# Mutating a helical minibinder against a Zmiz1 repeat domain

The target is a Zmiz1 N-terminal tetratricopeptide repeat domain-containing protein from Rhabditomorpha, and the sequence used here may be only one domain of it.

Target sequence: MTDDISYEEHVQQNNQRLISIKMSLMEEHTFPSACTELTQWCGDQRAFSSYFEENLLAALQVAVENGTKDGFDFTLAHQLISACFTHRKLLSKESATRINRWYEQFRRLKKSGGKRKRKTETSQSSAPLPVDPSMETITVTDRFASLLSWLG

The binder is an 88-residue minibinder with two helices joined by a loop.

Starting design: SSEAREELRRLYEKLAKIEKRLRQIGEQIEEIKEIIREAIKRGDEPGAEEIFESLLRQARELKEEQDFNQKQRKSTIRRIKRVIKENQ

Here is the predicted structure of the unmutated complex.
Amino acid sequence: MTDDISYEEHVQQNNQRLISIKMSLMEEHTFPSACTELTQWCGDQRAFSSYFEENLLAALQVAVENGTKDGFDFTLAHQLISACFTHRKLLSKESATRINRWYEQFRRLKKSGGKRKRKTETSQSSAPLPVDPSMETITVTDRFASLLSWLG
Amino acid sequence: SSEAREELRRLYEKLAKIEKRLRQIGEQIEEIKEIIREAIKRGDEPGAEEIFESLLRQARELKEEQDFNQKQRKSTIRRIKRVIKENQ
């Protein structure tokens, strides 16, 4: 019976699901299951479209705001942000930048968990850190070729 | 029965609409593929990343709608077969 819904209704249902997930991210007891559900959703590249972008980012913002508070599961929030970081460039530049900032915030909080807090931030870096060569080998032309292949 | 014939008529009309939309989506995907081939020929020019991001979003949205309509097509065909079998 759900097979007979219009494409527009399908989009609406997924946006309502994202809103429901966002509400669950606001409470400690439902936060873990909401993070897990949203992480599974973000594993599907189709989740990263203009139809869902606004509600996805709203849910992620709640997860980030609460995931650093006492009583909320930081590890699950970090896993969620990492999943979204992988596909962030499928969204607008503004949204990708927000996800990148949240990812870097969580990465630094994880590293500061007691072991290297006092040393690495004051270290000798006199120049910008080198860009990861594996991150730099993908050109726009390579990305076009990959998209062409994906389209079949 | 006349009820079965009416239901089959409705299902065949739905199927025709789905198949028309799938053809339109296929044509739009082929247009995107040509734009990509042109972009590869031009190489890494200013603005190419913005073009890529726009085409990727369009392509993903078309592929999602394609997948949805392919599932609807499969379901509609299955229902047609069931109505025919149940009214032999």

The site on the target spans its N-terminal stretch through H10, residues R46 to F52, the loop around L90, and the C-terminal helix from V140 to L151. All structures and binding effects here are computed rather than measured, and the predictions could be mistaken.

Every mutation is in the binder, and each mutant is made from, and compared with, the best design so far.

## R60Y and E64S

In the second helix, R60 rests on target L90 and W150, and E64 on target Y7 and F52. What would you expect these mutations to do to binding strength, if anything?

Prediction: Probably nothing, and neither is kept. Y60 adds packing on target F48 and S49 and a hydrogen bond to the L90 backbone, while little S64 only grazes the target. Gain and loss may cancel.

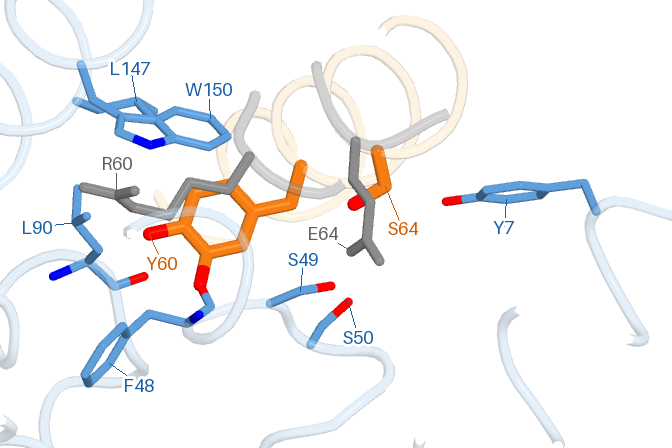
R60Y and E64S near target Y7, F48, L90 and W150, with old side chains gray, new ones orange and target residues blue. Dashes in these pictures mark polar contacts in a single prediction; the description keeps to bonds found in a majority of the models.

## K33F, E61D and Q72F

K33, in the first helix, lies on target L148 and L151 and hydrogen-bonds to the G152 backbone. E61 hydrogen-bonds to target S50, and Q72 to the target D3 backbone. How do these substitutions alter the interaction?

Prediction: It is greatly diminished, and the mutant is discarded. No reliable bound structure emerges. Two phenylalanines replace hydrogen-bonding side chains and may fit poorly, but no single mutation can be blamed.

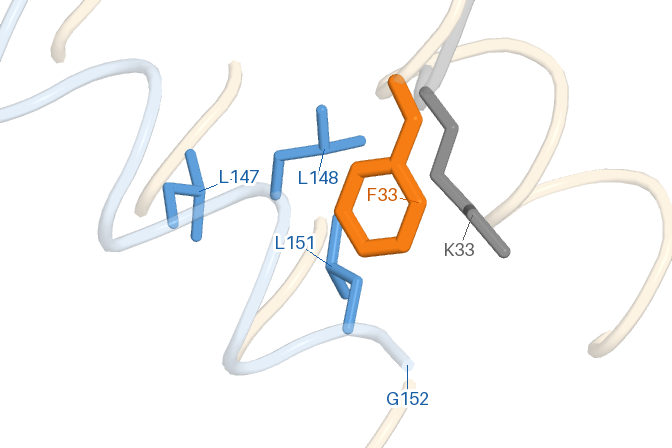
K33F, laid onto the earlier design's pose, near target L148, L151 and G152.

## E49N, E53K and D67G

Along the second helix, E49 forms a salt bridge with target R143, E53 brushes target K93 and R143, and D67 brushes target R46. Does this mutant bind more tightly than the best design so far?

Prediction: No, about as tightly, so it is set aside. N49 hydrogen-bonds to target R143, K53 grazes target E27, and G67 has no lasting partner. The binder shifts, losing contacts with target D4, S50 and Y51 while its L56 gains target M23, perhaps an even trade.

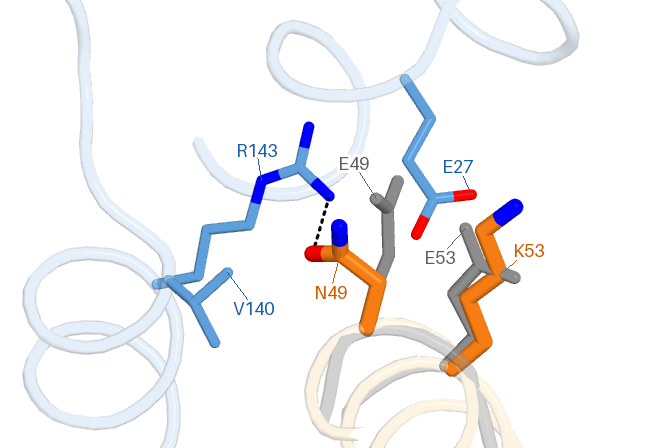
E49N and E53K near target E27, V140 and R143, with the old binder laid onto the new pose.

## F52Y and L56P

Binder F52 sits against target R143, F144 and L147, and L56, one turn along, against target L90 and L147. Is it correct to say this mutant outperforms the best design so far?

Prediction: Incorrect; it underperforms badly and is dropped. The complex cannot be modelled with confidence. Proline lacks the backbone NH a helix needs and is the likelier culprit, though tyrosine also brings a hydroxyl to a greasy patch.

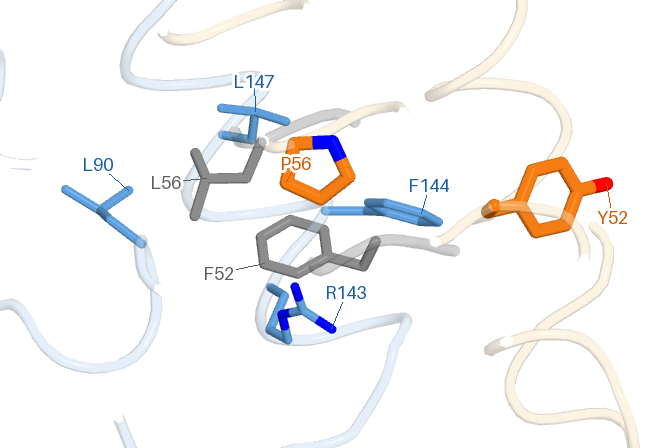
L56P and F52Y near target L90, R143, F144 and L147.

## E53Q and R60Q

E53 lies at the fringe of target K93 and R143, while R60 packs against target L90 and W150. With both charges removed, is the mutant a weaker or stronger partner?

Prediction: Apparently neither, and nothing is carried forward. Q53 meets target S92, and Q60 hydrogen-bonds to the backbone of target F48 and S50. Binder E61, Q72 and S75 lose hydrogen bonds, possibly offsetting those gains.

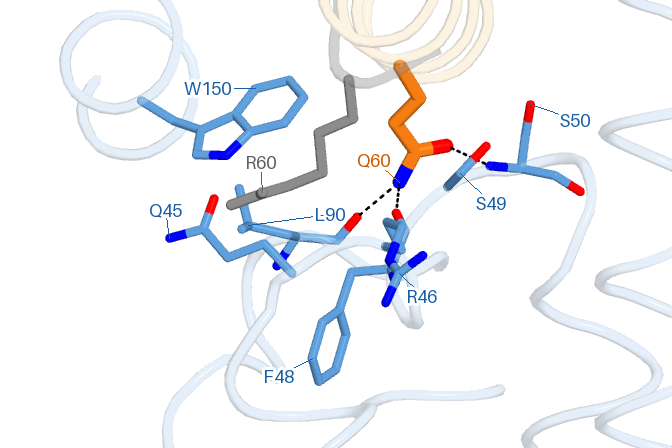
R60Q near target F48, S49, S50, L90 and W150.

## K33I and F68D

K33 touches target L148, L151 and G152. F68, in the second helix, covers target I5, S6, Y7 and H10. What effect on binding would you expect from this pair?

Prediction: They probably weaken it, and are rejected. I33 keeps both leucine contacts but cannot hydrogen-bond to target G152. D68 holds nothing steadily, and the binder shifts. Replacing a broad ring with a short acid plausibly matters, though it is not isolated here.

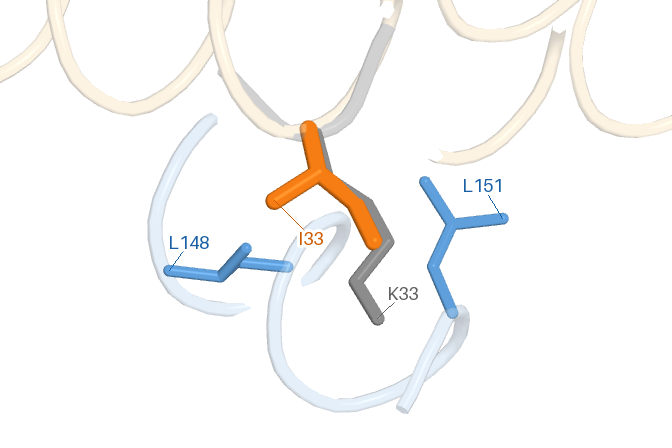
K33I near target L148 and L151, with the old binder laid onto the new pose.

## K63I

K63, in the second helix, leans on target W150 and L151. How does isoleucine alter the interaction?

Prediction: It leaves it essentially unaltered, so lysine stays. I63 keeps both contacts and adds target R46. This patch seems to use the hydrocarbon part of the side chain, which either residue supplies.

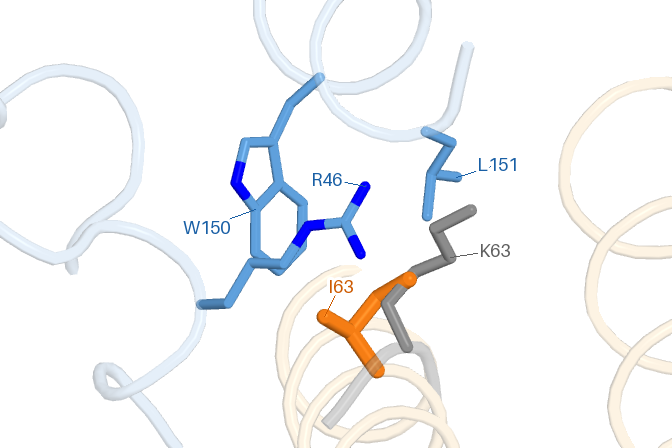
K63I near target R46, W150 and L151.

## Q72T

Farther along that helix, Q72 hydrogen-bonds to the backbone of target D3. Does the threonine mutant bind more tightly?

Prediction: No, just about as tightly, and glutamine remains. The shorter T72 makes no persistent contact, suggesting that this peripheral hydrogen bond is worth little.

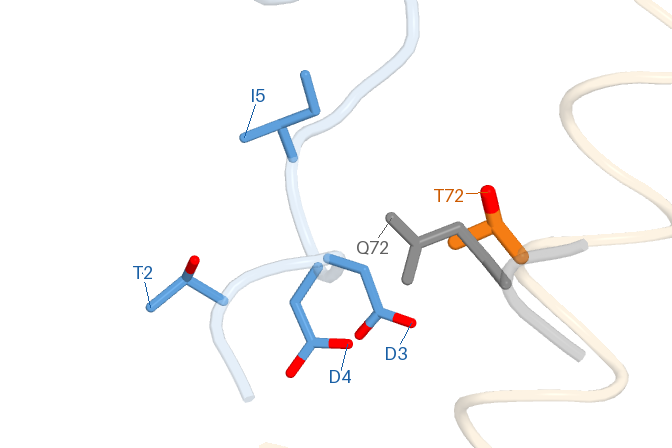
Q72T near target T2, D3, D4 and I5.

## E61V

E61 hydrogen-bonds to target S50 and rests against Y51 in the same loop. Is it correct to say the valine mutant outperforms the best design so far?

Prediction: Incorrect; performance is on par, and valine is not adopted. V61 merely skims target S49. The glutamate's contacts seem dispensable, perhaps because water competes for an exposed hydrogen bond.

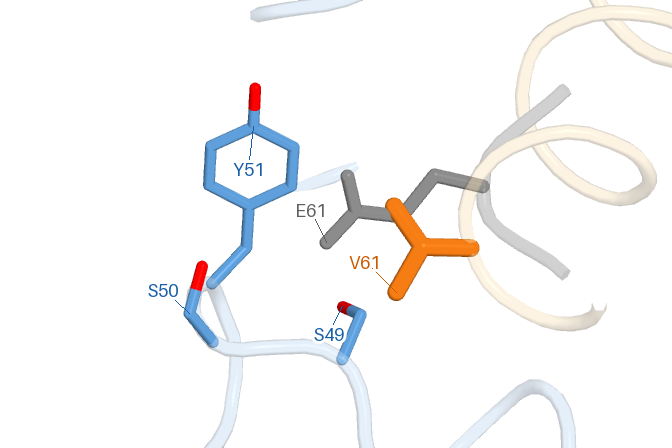
E61V near target S49, S50 and Y51.

## R78N and R79Y

Near the binder's C-terminus, R78 has no regular partner and R79 just reaches target D4. Is this mutant a weaker or stronger partner?

Prediction: Stronger, it appears, and it becomes the best design so far. N78 stays clear of the target, while Y79 packs against target M1. A ring suits methionine's nonpolar side chain and may explain the gain, but removing two positive charges could also contribute.

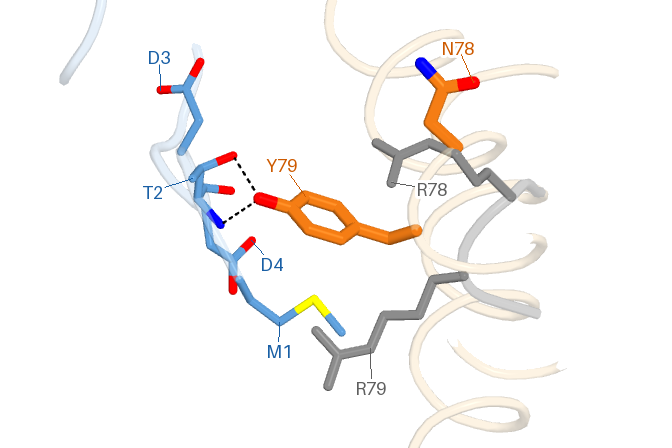
R79Y and R78N near target M1, T2, D3 and D4.

## G43Q, E53T and E61L

G43, in the binder's loop, brushes target T141. In the updated model, E53 packs on target S92 and K93, hydrogen-bonds to the K93 backbone and pairs with R143. E61 still holds target S50 and Y51. What would you expect these mutations to do to binding?

Prediction: Probably weaken it severely, so they are discarded. Q43 hydrogen-bonds to target T141 and L61 keeps target Y51, but T53 loses its partners and first-helix packing thins. That loss or a strained loop could be responsible, although position 53 tolerated changes in mutants of the starting design.

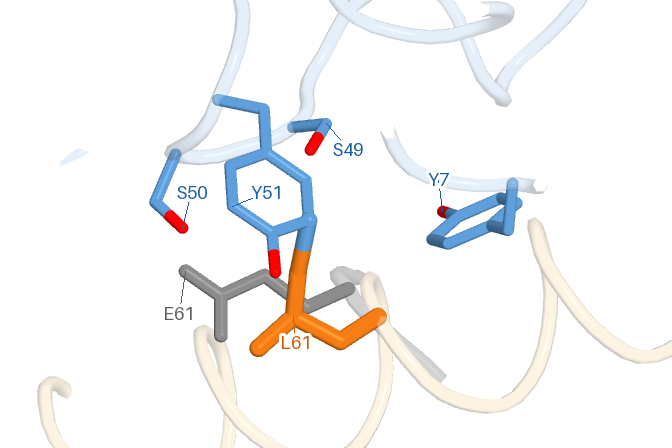
E61L near target Y7, S49, S50 and Y51.

## E64F

E64 lies against target Y7 and F52 and now hydrogen-bonds to target H10. How does phenylalanine alter the interaction?

Prediction: The interaction is enhanced, making this the best design so far. F64 packs against target Y7, H10, R46 and F52. The mutation comes alone, so the gain is its own, probably because a ring nestles well among these mostly aromatic neighbors.

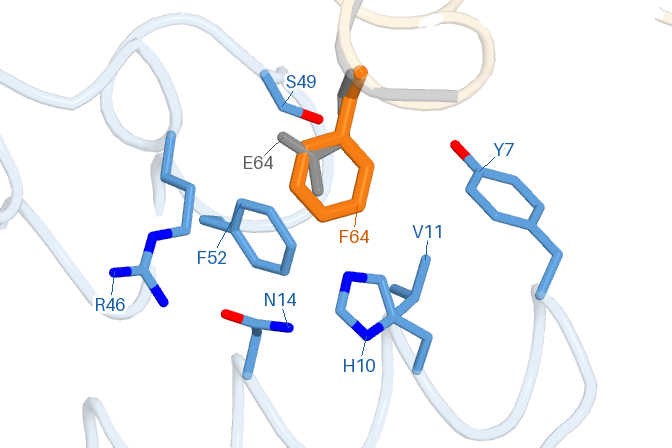
E64F near target Y7, H10, R46 and F52.

## A59K, Q72N and T76I

In the second helix, A59 sits against target L151, Q72 now only grazes target D3 and I5, and T76 has no steady partner. Does this mutant bind more tightly?

Prediction: No, far less tightly, and it is dropped. There is no trustworthy bound structure to inspect. One suspect is lysine, long and charged, crowding the nonpolar spot that alanine occupies.

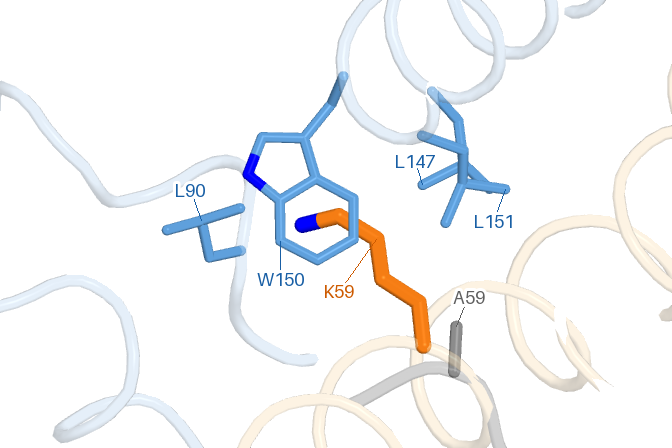
A59K near target L90, L147, W150 and L151.

## R37Y, F64Y and T76L

R37, in the first helix, rests on target L148. F64 contacts target Y7, H10, R46 and F52, and T76 is free. Is it correct to say this mutant outperforms the best design so far?

Prediction: Incorrect; it falls far short and is rejected. Y64 keeps its packing and adds a hydrogen bond to target H10, Y37 scarcely reaches target L148, and L76 remains free. Binder E53 loses target S92 and K93, and binder K71 nears the like-charged target R46. These changes may hurt, but do not clearly explain so large a drop.

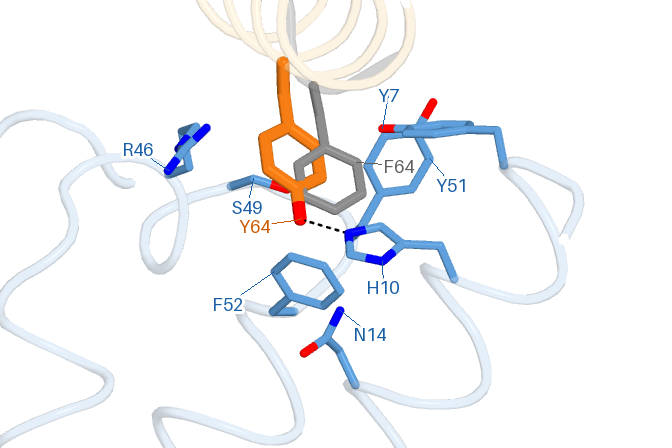
F64Y near target Y7, H10, R46 and F52.

## A48V and F68G

A48, early in the second helix, lightly touches target V140 and F144, while F68 lies on target S6, Y7 and H10. Is this mutant a weaker or stronger partner?

Prediction: Much weaker, it appears, so neither mutation is kept. V48 packs on target V140 and F144, but nearby binder I40 and I51 lose contacts. Glycine gives up the ring's packing and tends to destabilize helices. Either mutation could contribute.

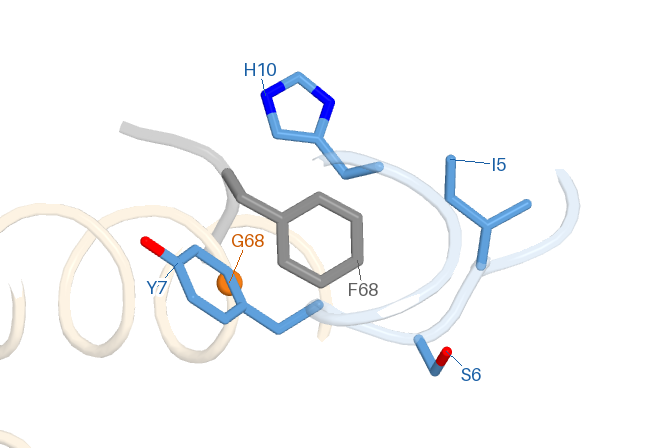
F68G near target I5, S6, Y7 and H10.

## F68R

Here F68, resting on target S6, Y7 and H10, changes alone. What would you expect arginine to do to binding?

Prediction: Probably weaken it sharply, so phenylalanine stays. R68 turns to target D4 and the I5 backbone, and binder E53 loses target S92 and K93. Aspartate, glycine and arginine all abandon target Y7 and H10, suggesting that packing on those rings is what this position provides.

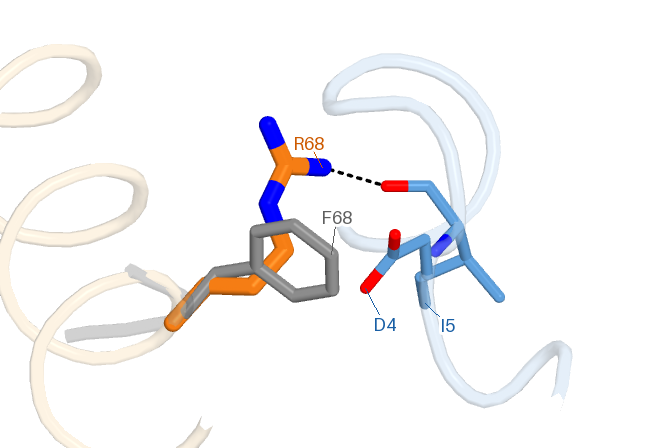
F68R near target D4 and I5, with the old binder laid onto the new pose.

## R10Y, R60G and E61D

R10, in the first helix, has no stable contact. R60 now packs on target F48, S49, L90 and W150, with hydrogen bonds to the F48 and L90 backbones. E61 holds target S50 and Y51. How do these substitutions alter the interaction?

Prediction: It is enhanced, and all three enter the best design so far. Y10 grazes target D4, and G60 makes only faint contact. D61 hydrogen-bonds to target S49 and S50 while keeping Y51, and binder Y79 gains target T2. Removing arginine's bulk may let the short aspartate settle against this loop. E61D also appeared in a much weaker mutant, so credit stays with the combination.

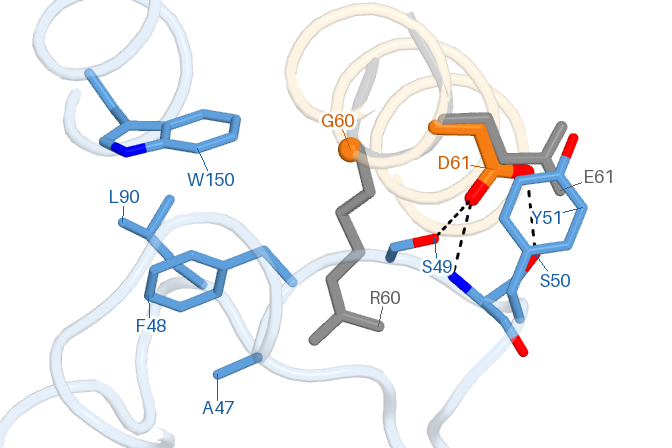
R60G and E61D near target F48, S49, S50, Y51 and W150.

## D44E and F64D

D44, in the binder's loop, packs on target V140 and hydrogen-bonds to T141. F64 now touches target Y7, H10, R46, S49, Y51 and F52. Does this mutant bind more tightly?

Prediction: No, about as tightly, and it is not retained. E44 keeps its partners and adds a hydrogen bond to the target V140 backbone. D64 packs less but hydrogen-bonds to target Y7 and H10. These bonds may compensate for the lost ring, so position 64 apparently has a polar option too.

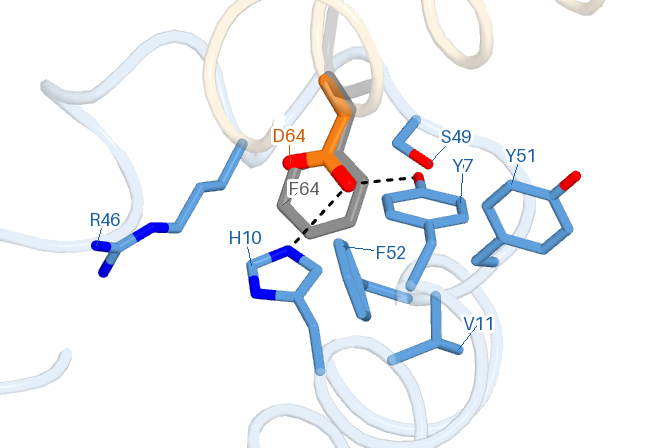
F64D near target Y7, H10, R46 and F52.

## K14H, D44F and E49I

K14, in the first helix, forms a salt bridge with target D4. D44 holds target V140 and T141, and E49 now only brushes target K93, V140 and R143. Is it correct to say this mutant outperforms the best design so far?

Prediction: Incorrect; it underperforms by a wide margin and is discarded. H14 loses target D4. F44 and I49 both pack on target V140, but phenylalanine cannot hydrogen-bond to T141, and binder A39, I40 and I51 lose packing. The extra nonpolar contact seemingly cannot repay these losses.

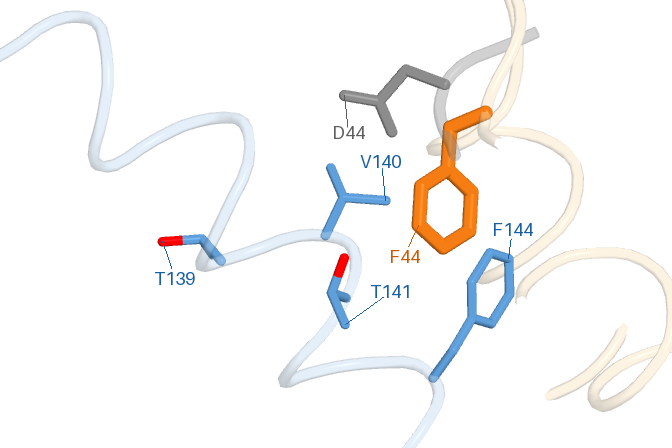
D44F near target T139, V140, T141 and F144.

## The overall best design

The best design carries R10Y, R60G, E61D, E64F, R78N and R79Y. It is predicted to bind far better than the start, with a confidently modelled interface.

Final sequence: SSEAREELRYLYEKLAKIEKRLRQIGEQIEEIKEIIREAIKRGDEPGAEEIFESLLRQAGDLKFEQDFNQKQRKSTINYIKRVIKENQ

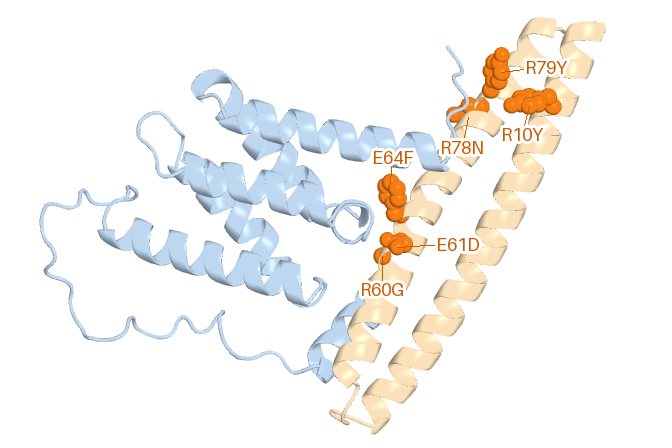
The whole final complex, with the target pale blue, the binder pale orange and side chains that differ from the start as orange spheres.

## What this target wants from a binder

The predictions favor nonpolar cover for the target's F144, L147, L148 and L151, supplied by binder I29, I36, A39, I40, I51, F52 and A59 and the long side chains of K33 and R37, with L56 beside target L90. Most of this support comes from modelled contacts rather than isolated mutations.

The clearest preference is for phenylalanine at binder position 68, against target Y7 and H10. Phenylalanine at 64 also improves predicted binding, although aspartate holds even there alongside D44E.

Around these patches, the models favor K14 opposite target D4, an acid at 44 for target T141, and E53 near target K93 and R143. G60 with D61 at the target's serine loop, and Y79 at its N-terminus, are favored as parts of combinations. Positions 63 and 72 tolerate the single changes tried.

The predictions argue against losing the ring at 68 and, less directly, against proline at 56, lysine at 59, or a nonpolar residue at 44. Added contacts alone do not guarantee better predicted binding.